# Shaping a minibinder against the epsilon subunit of CO dehydrogenase/acetyl-CoA synthase

The surface covered by this binder was largely helical, with aromatic, polar and charged side chains bordered by loops. It belonged to subunit epsilon of the Methanospirillum CO dehydrogenase/acetyl-CoA synthase complex. All structures and effects on binding below came from a prediction model and are best taken as plausible estimates, since none was measured.

Target sequence: MAGDDSWIRAEMGGTSHASVIGKPEVIVALLNRVKRPIFIIGHEIAATSPDCESLTGFISTVSRVRHIPVLGTSPAVKGLISHGISIEAIMGGMEIADRLRDPEWKGFDNLGQYDLVLFAAIPYSFCWTILSGLRNSAPHLNTINLNRKYQPHATWSFGNIAVDPWKKQLQAAAVLLENGEKHV

Starting binder: GRRAIDEVIRLLRELARALENRDSDRELRRIARELRRILRDDENYDFFGEDAEHILYLASMIERGEHRDRDAYRDLIEGIKLEIETLEEERAQ

This is the structural model for those sequences.
Amino acid sequence: MAGDDSWIRAEMGGTSHASVIGKPEVIVALLNRVKRPIFIIGHEIAATSPDCESLTGFISTVSRVRHIPVLGTSPAVKGLISHGISIEAIMGGMEIADRLRDPEWKGFDNLGQYDLVLFAAIPYSFCWTILSGLRNSAPHLNTINLNRKYQPHATWSFGNIAVDPWKKQLQAAAVLLENGEKHV
Amino acid sequence: GRRAIDEVIRLLRELARALENRDSDRELRRIARELRRILRDDENYDFFGEDAEHILYLASMIERGEHRDRDAYRDLIEGIKLEIETLEEERAQ
Repeated sequence: MAGDDSWIRAEMGGTSHASVIGKPEVIVALLNRVKRPIFIIGHEIAATSPDCESLTGFISTVSRVRHIPVLGTSPAVKGLISHGISIEAIMGGMEIADRLRDPEWKGFDNLGQYDLVLFAAIPYSFCWTILSGLRNSAPHLNTINLNRKYQPHATWSFGNIAVDPWKKQLQAAAVLLENGEKHV
Repeated sequence: GRRAIDEVIRLLRELARALENRDSDRELRRIARELRRILRDDENYDFFGEDAEHILYLASMIERGEHRDRDAYRDLIEGIKLEIETLEEERAQ
């Protein structure tokens, strides 16, 4: 048994603690504050689980109404296309993680580095490592973990939320973003 | 295949142990290169999917010396252990 300390996945990561998304207005407020958000979506988007449906609905609505580009990892492409989600770029998770760490990267549109990343459907262990690297190397960037399972290195994350309340929060946030875009 | 997943798990365990033991950068890079060689094969890369991306990212962080930073050191070890658990669960299926 390596080490004497018990390592529990989400709650035993590093010393940092993401702020927990407790209500849909948090996501809305974050998206209203930033200038250059981007979705980064992994292959789990192709699953047929309730998690996949909740994520695809949110991504599809919000990317359309707020004009947020969607990057898919190579294995995510089929799932994104099957849900009718427009893809701005296709890139492996390692490459996009490296580009996000570079404050001089000009983005896919040459208009500047992103200031918020919304992560979804990347396998937990890989997303954990990406977020850890970004926290350590990318002070210019805030991150949202949209998956149900807590990611301690994100700026904001759900806190191991059950499927039904998670689905309701994503649905409510999408509705608020769709209805409130002009007001603010 | 199945033989590659066993070898990758073995190398990841060796990498975590080498980090915990503060082994030389040469030894860490040797293990990272072995992982990269296995995953460079297209059939293995396709088999591992995004696990391959994660492992290659961990290897690149080691090769860049990121493990020398105190906070990154602990996070790298935890990331390796999480990937081992992921692969062990996939192998059991």

The 93-residue binder met the target through its fourth and fifth helices and a loop. Every substitution was made in the binder, starting from the running best.

## Design 1

D to Q at position 71 and T to E at position 86 were together predicted to be beneficial, and became part of the running best. Both lay in helix 5. Binder D71 had only grazed target N136, whereas glutamine rested against target R135 and N136. Binder T86 had scarcely reached target S125, but glutamate hydrogen-bonded to both its side chain and backbone. Longer reach plausibly helped at either position.

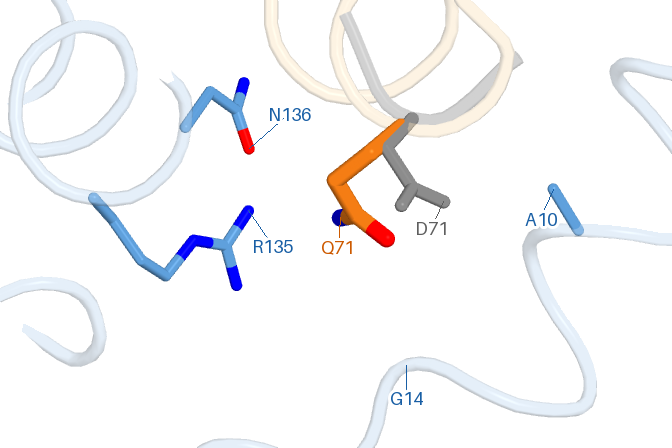
D to Q at position 71 near target R135 and N136, with the old binder overlaid on the new pose and the old side chain gray, the new orange and the target blue. Only one of the repeated predictions is pictured each time, with dashes for its possible hydrogen bonds; the text counts only contacts that most of the models share.

## Design 2

D to N at position 51, E to D at position 53 and M to L at position 61 made binding more likely, by the model, and were carried forward. In helix 4, binder N51 brushed target P123 and S125, where aspartate had made no steady contact. Binder D53 stayed against target F126 but lost glutamate's hydrogen bond to the target M94 backbone. Binder L61, like methionine, lay at the fringe near target T129. These modest changes did not explain the gain.

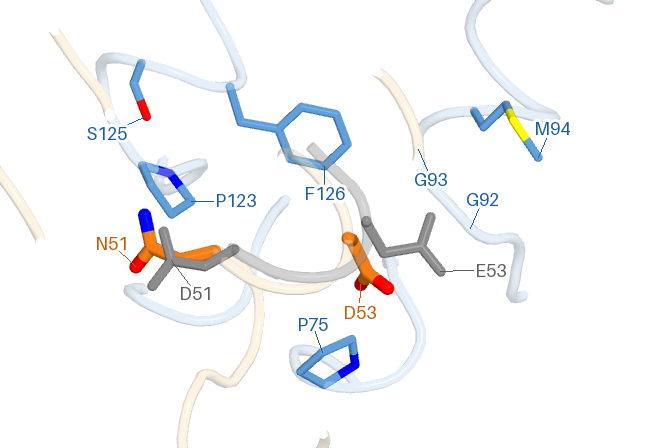
E to D at position 53 and D to N at position 51, with target M94, P123, S125 and F126.

## Design 3

R to D at position 64 and E to L at position 78 were predicted to be deleterious and were discarded. Binder R64, in helix 4, had formed a salt bridge with target D98, which aspartate could not replace. Leucine in helix 5 lay against target W128 much as glutamate had. The lost charge pair was the likelier cause.

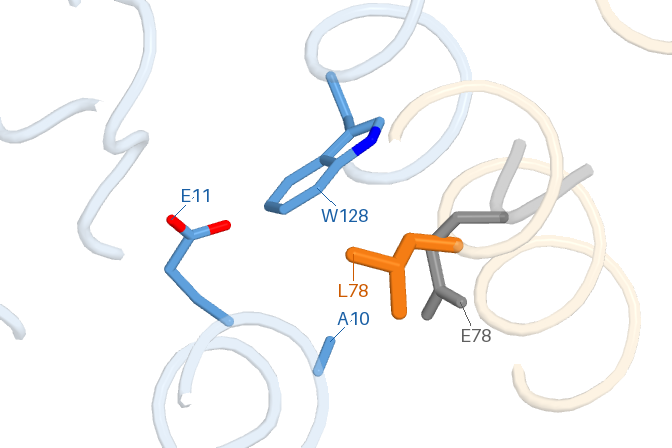
E to L at position 78, with target A10, E11 and W128.

## Design 4

With E to L at position 50 and D to T at position 75, the binder was much less likely to bind, by the model. Binder E50, in helix 4, had hydrogen-bonded to target H43 and T73; leucine filled the site without those bonds. In helix 5, threonine lost aspartate's salt bridge to target R135 and hydrogen bond to target H153. Either loss suggested that occupying a site could not substitute for satisfying its polar groups.

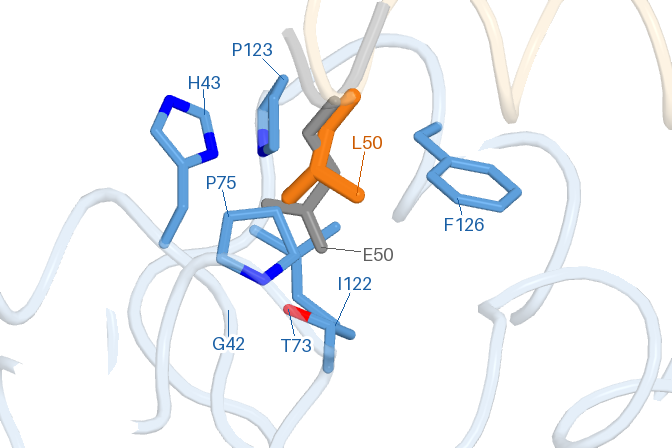
E to L at position 50 among target G42, H43, T73, P123 and F126.

## Design 5

D to E at position 53 and Q to K at position 71 were predicted to be neutral, leaving the running best unchanged. Binder E53 regained the bond to the target M94 backbone, while binder K71 gave up glutamine's contact with target R135 and only skimmed target N136. The effects may have been small, or may have cancelled.

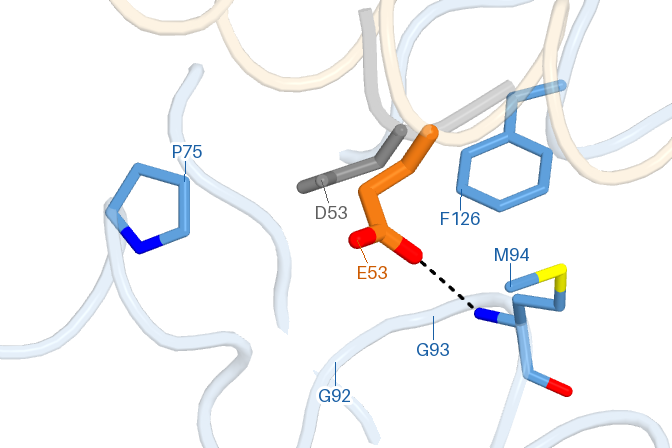
D to E at position 53 beside target G93, M94 and F126.

## Design 6

The model favored E to D at position 50 with D to E at position 75 as beneficial, and this design became the running best. Binder D50 kept hydrogen bonds to target T73 and the H43 backbone, trading the bond to the H43 side chain for one through its own backbone. Binder E75 lost the salt bridge to target R135 but added a hydrogen bond to target W128 and nestled against target H153. Binder D53 also gained a bond to the target G93 backbone. Adjusting length while keeping the carboxylates apparently improved the overall fit.

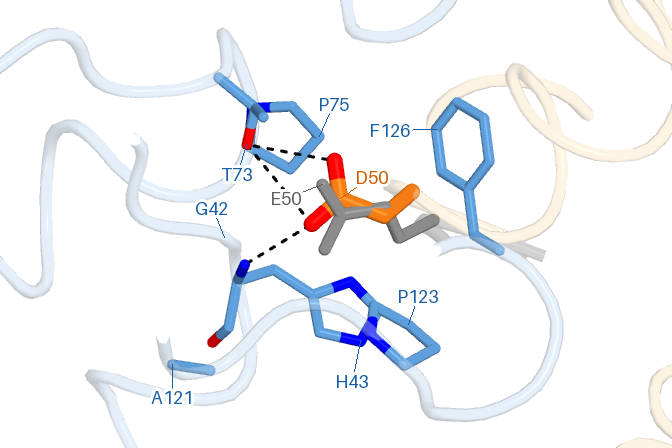
E to D at position 50, with target H43, T73, P75 and P123.

## Design 7

H to F at position 54 and G to N at position 79 were predicted to be strongly deleterious and were dropped. Binder H54, in helix 4, had hydrogen-bonded to target S125 and T129 while lying against target F126. Phenylalanine kept the packing but lacked the ring nitrogens for bonding. Binder N79, in helix 5, reached target W128 and T129, which glycine had merely brushed, and the pose shifted. Lost hydrogen bonds, added bulk or both could have been responsible.

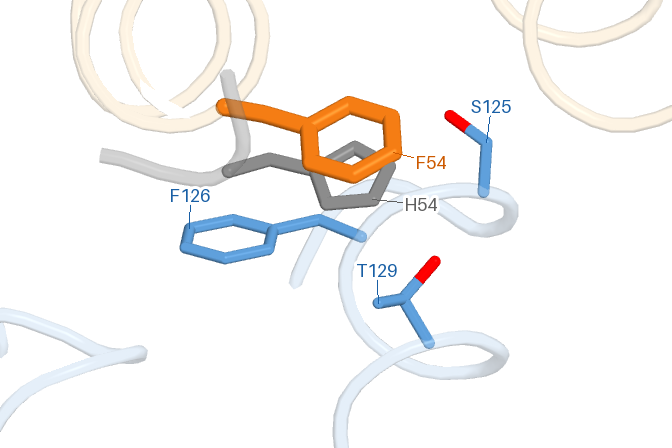
H to F at position 54 against target S125, F126 and T129.

## Design 8

Combining E to R at position 66 with E to Y at position 75 made binding far less likely, by the model. Binder E66, in the loop, had paired with target R101; arginine paired with target D5 instead. Tyrosine lay against target M12 and W128, without glutamate's hydrogen bonds to W128 and H153. The binder shifted, and its new contacts apparently failed to repay the old ones.

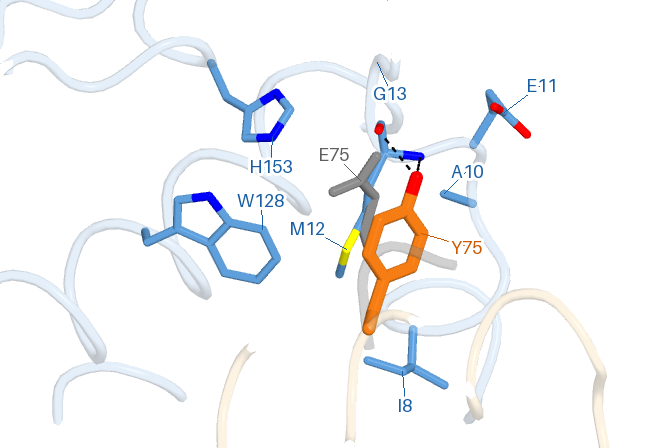
E to Y at position 75, with target M12, W128 and H153.

## Design 9

D to E at position 53 and E to F at position 75 were predicted to be deleterious. Binder E53 bonded to the target G93 and M94 backbones. Binder F75 exchanged glutamate's hydrogen bonds for nonpolar contacts with target I8, M12 and W128, and the pose moved. Since E53 had been tolerated in design 5, the aromatic ring was the more probable cause.

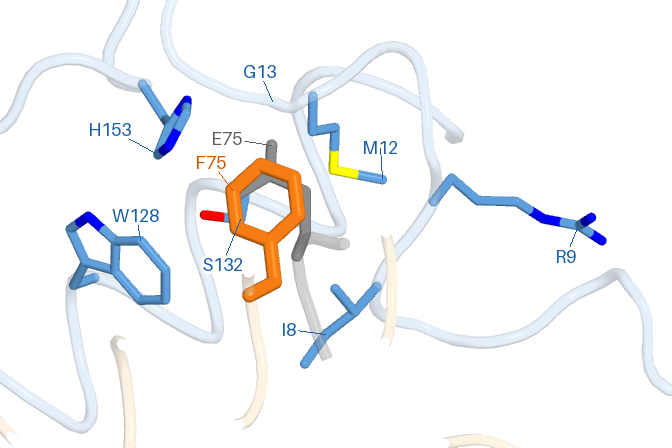
E to F at position 75, with target I8, M12, W128 and H153.

## Design 10

A strongly deleterious effect was predicted for Y to R at position 57 with A to P at position 72. Binder Y57, in helix 4, had covered target M94, A97, F126 and T129 and hydrogen-bonded to target R101. Arginine formed a salt bridge with target D98 but retained only M94 from that patch, and the pose shifted. Neither residue at position 72 held a steady target contact, although proline could have distorted helix 5.

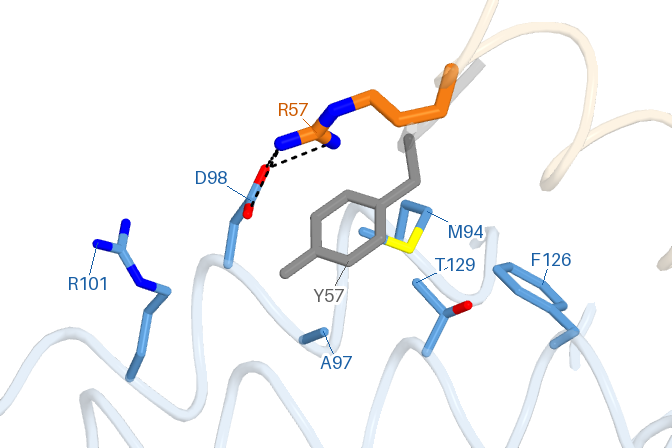
Y to R at position 57 near target M94, D98, R101 and F126.

## Design 11

H to I at position 54 and Y to I at position 57 left the binder far less likely to bind, by the model. It could not be placed reliably, so the new contacts were unknown. Isoleucine offered neither the flat rings nor the hydrogen bonding that these positions had presented around target F126 and T129.

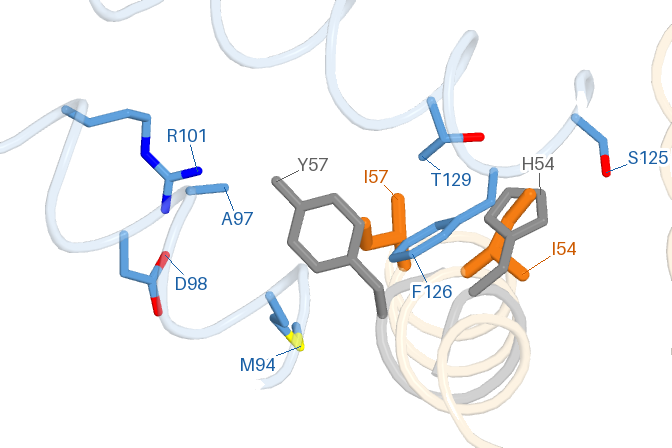
H to I at position 54 and Y to I at position 57, with target M94, R101, S125, F126 and T129.

## Design 12

D to E at position 53, E to Q at position 66 and L to I at position 82 were predicted to be highly deleterious. Binder E53 kept the bond to the target G93 backbone, but neutral Q66 lost the salt bridge to target R101. In helix 5, isoleucine preserved leucine's contacts with target Y124, S125 and W128 but not R9. The pose shifted, and binder Y57 lost its bond to target R101. Conservative substitutions thus seemed able to unsettle the interface jointly.

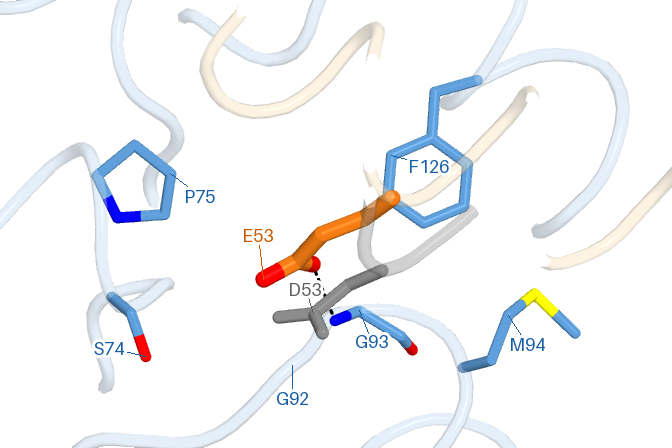
D to E at position 53, with target G92, G93 and F126.

## Design 13

By the model, binding was much less likely after D to Y at position 50 and H to Q at position 54. No dependable pose emerged. Tyrosine may have been too bulky for aspartate's site by target H43 and T73, and glutamine, though polar, may not have reproduced histidine's geometry at target S125 and T129.

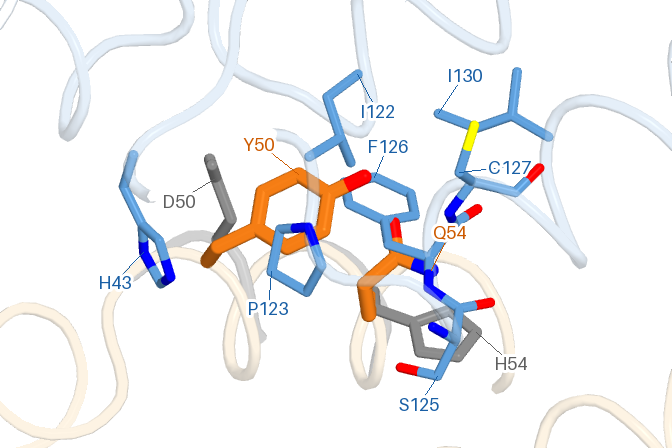
D to Y at position 50 and H to Q at position 54, overlaid on the earlier design's pose, with target H43, P123, S125 and F126.

## Design 14

E to W at position 85 and E to H at position 86, both in helix 5, were predicted to be strongly deleterious. Binder E85 had formed a salt bridge with target R9, and binder E86 had hydrogen-bonded to the target Y124 and S125 backbones. In the shifted pose, both rings made only glancing contacts. Exposed backbone amides and arginine are natural partners for carboxylates, which probably explained the loss.

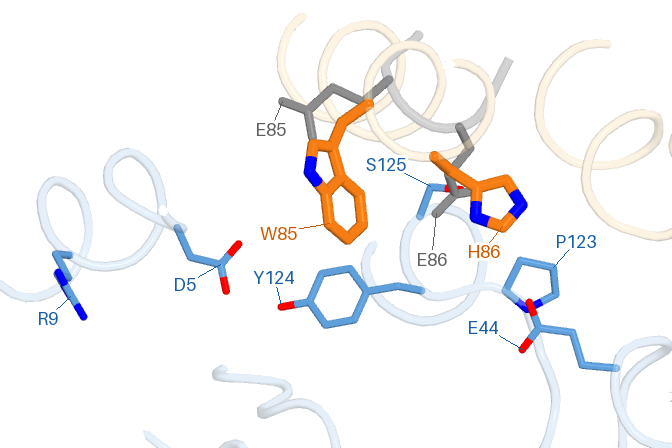
E to W at position 85 and E to H at position 86, with target R9, Y124 and S125.

## Design 15

R to L at position 64 and E to Q at position 66 were deleterious in the prediction. The binder lost its salt bridges to target D98 and R101, and neither replacement found a steady partner. Removing binder R64 also relieved its closeness to the like-charged target R101, but this evidently did not compensate.

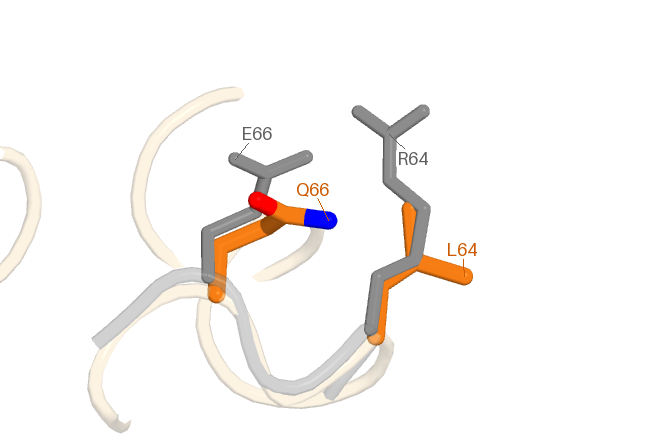
R to L at position 64 and E to Q at position 66, with the old binder overlaid on the new pose and no target residue near enough to draw.

## Design 16

N to R at position 51, Y to T at position 57 and R to S at position 64 made binding far less likely, by the model. Binder R51 touched target P123 as asparagine had. Threonine reached only target M94 of tyrosine's broad patch, and serine lost the salt bridge to target D98. The shortened side chains were the likelier causes.

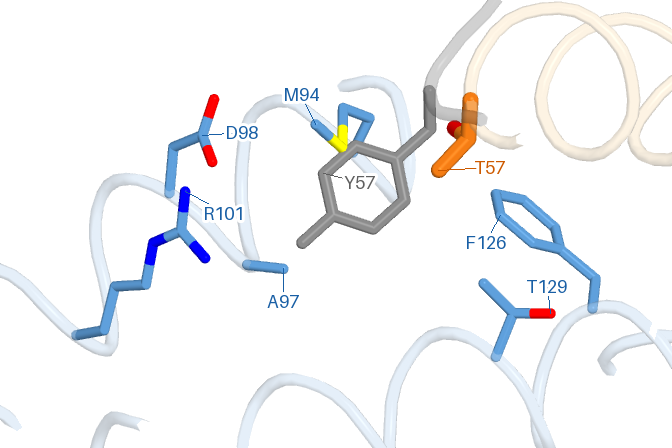
Y to T at position 57, with target M94, A97, R101, F126 and T129.

## The overall best

Design 6 was the overall best, carrying the substitutions of designs 1, 2 and 6. It had a confidently modelled interface and was predicted to be far more likely to bind than the starting binder.

Final binder: GRRAIDEVIRLLRELARALENRDSDRELRRIARELRRILRDDENYDFFGDNADHILYLASLIERGEHRDRQAYRELIEGIKLEIEELEEERAQ

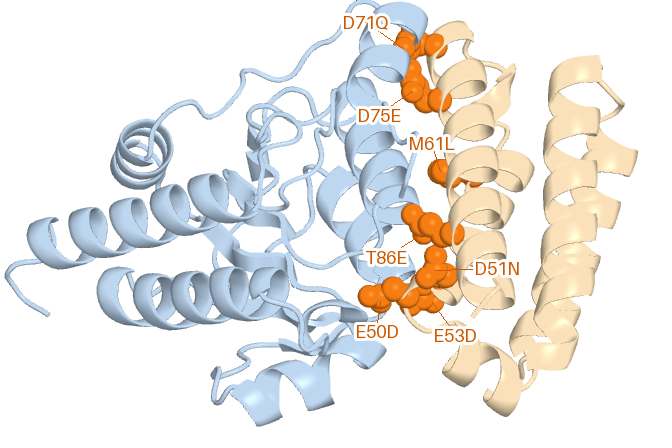
The final complex, with the target pale blue, the binder pale orange and side chains that differ from the start as orange spheres.

## What the target wanted

Because substitutions always came in groups, the preferences at single positions remained inferences. In binder helix 4, the predictions favored a carboxylate at position 50 for target H43 and T73, a hydrogen-bonding histidine at 54 for target S125 and T129, and tyrosine at 57 across target M94, A97 and F126. Either acid appeared acceptable at 53. Binder R64 and E66 supplied opposite charges for target D98 and R101.

In binder helix 5, the predictions favored glutamate at 75 for target W128 and H153, leucine at 82 against target Y124 and W128, and glutamates at 85 and 86 for target R9 and the Y124–S125 backbone. They argued against replacing these acids with nonpolar or aromatic side chains, removing the rings at 54 and 57, or neutralizing or reversing the paired charges.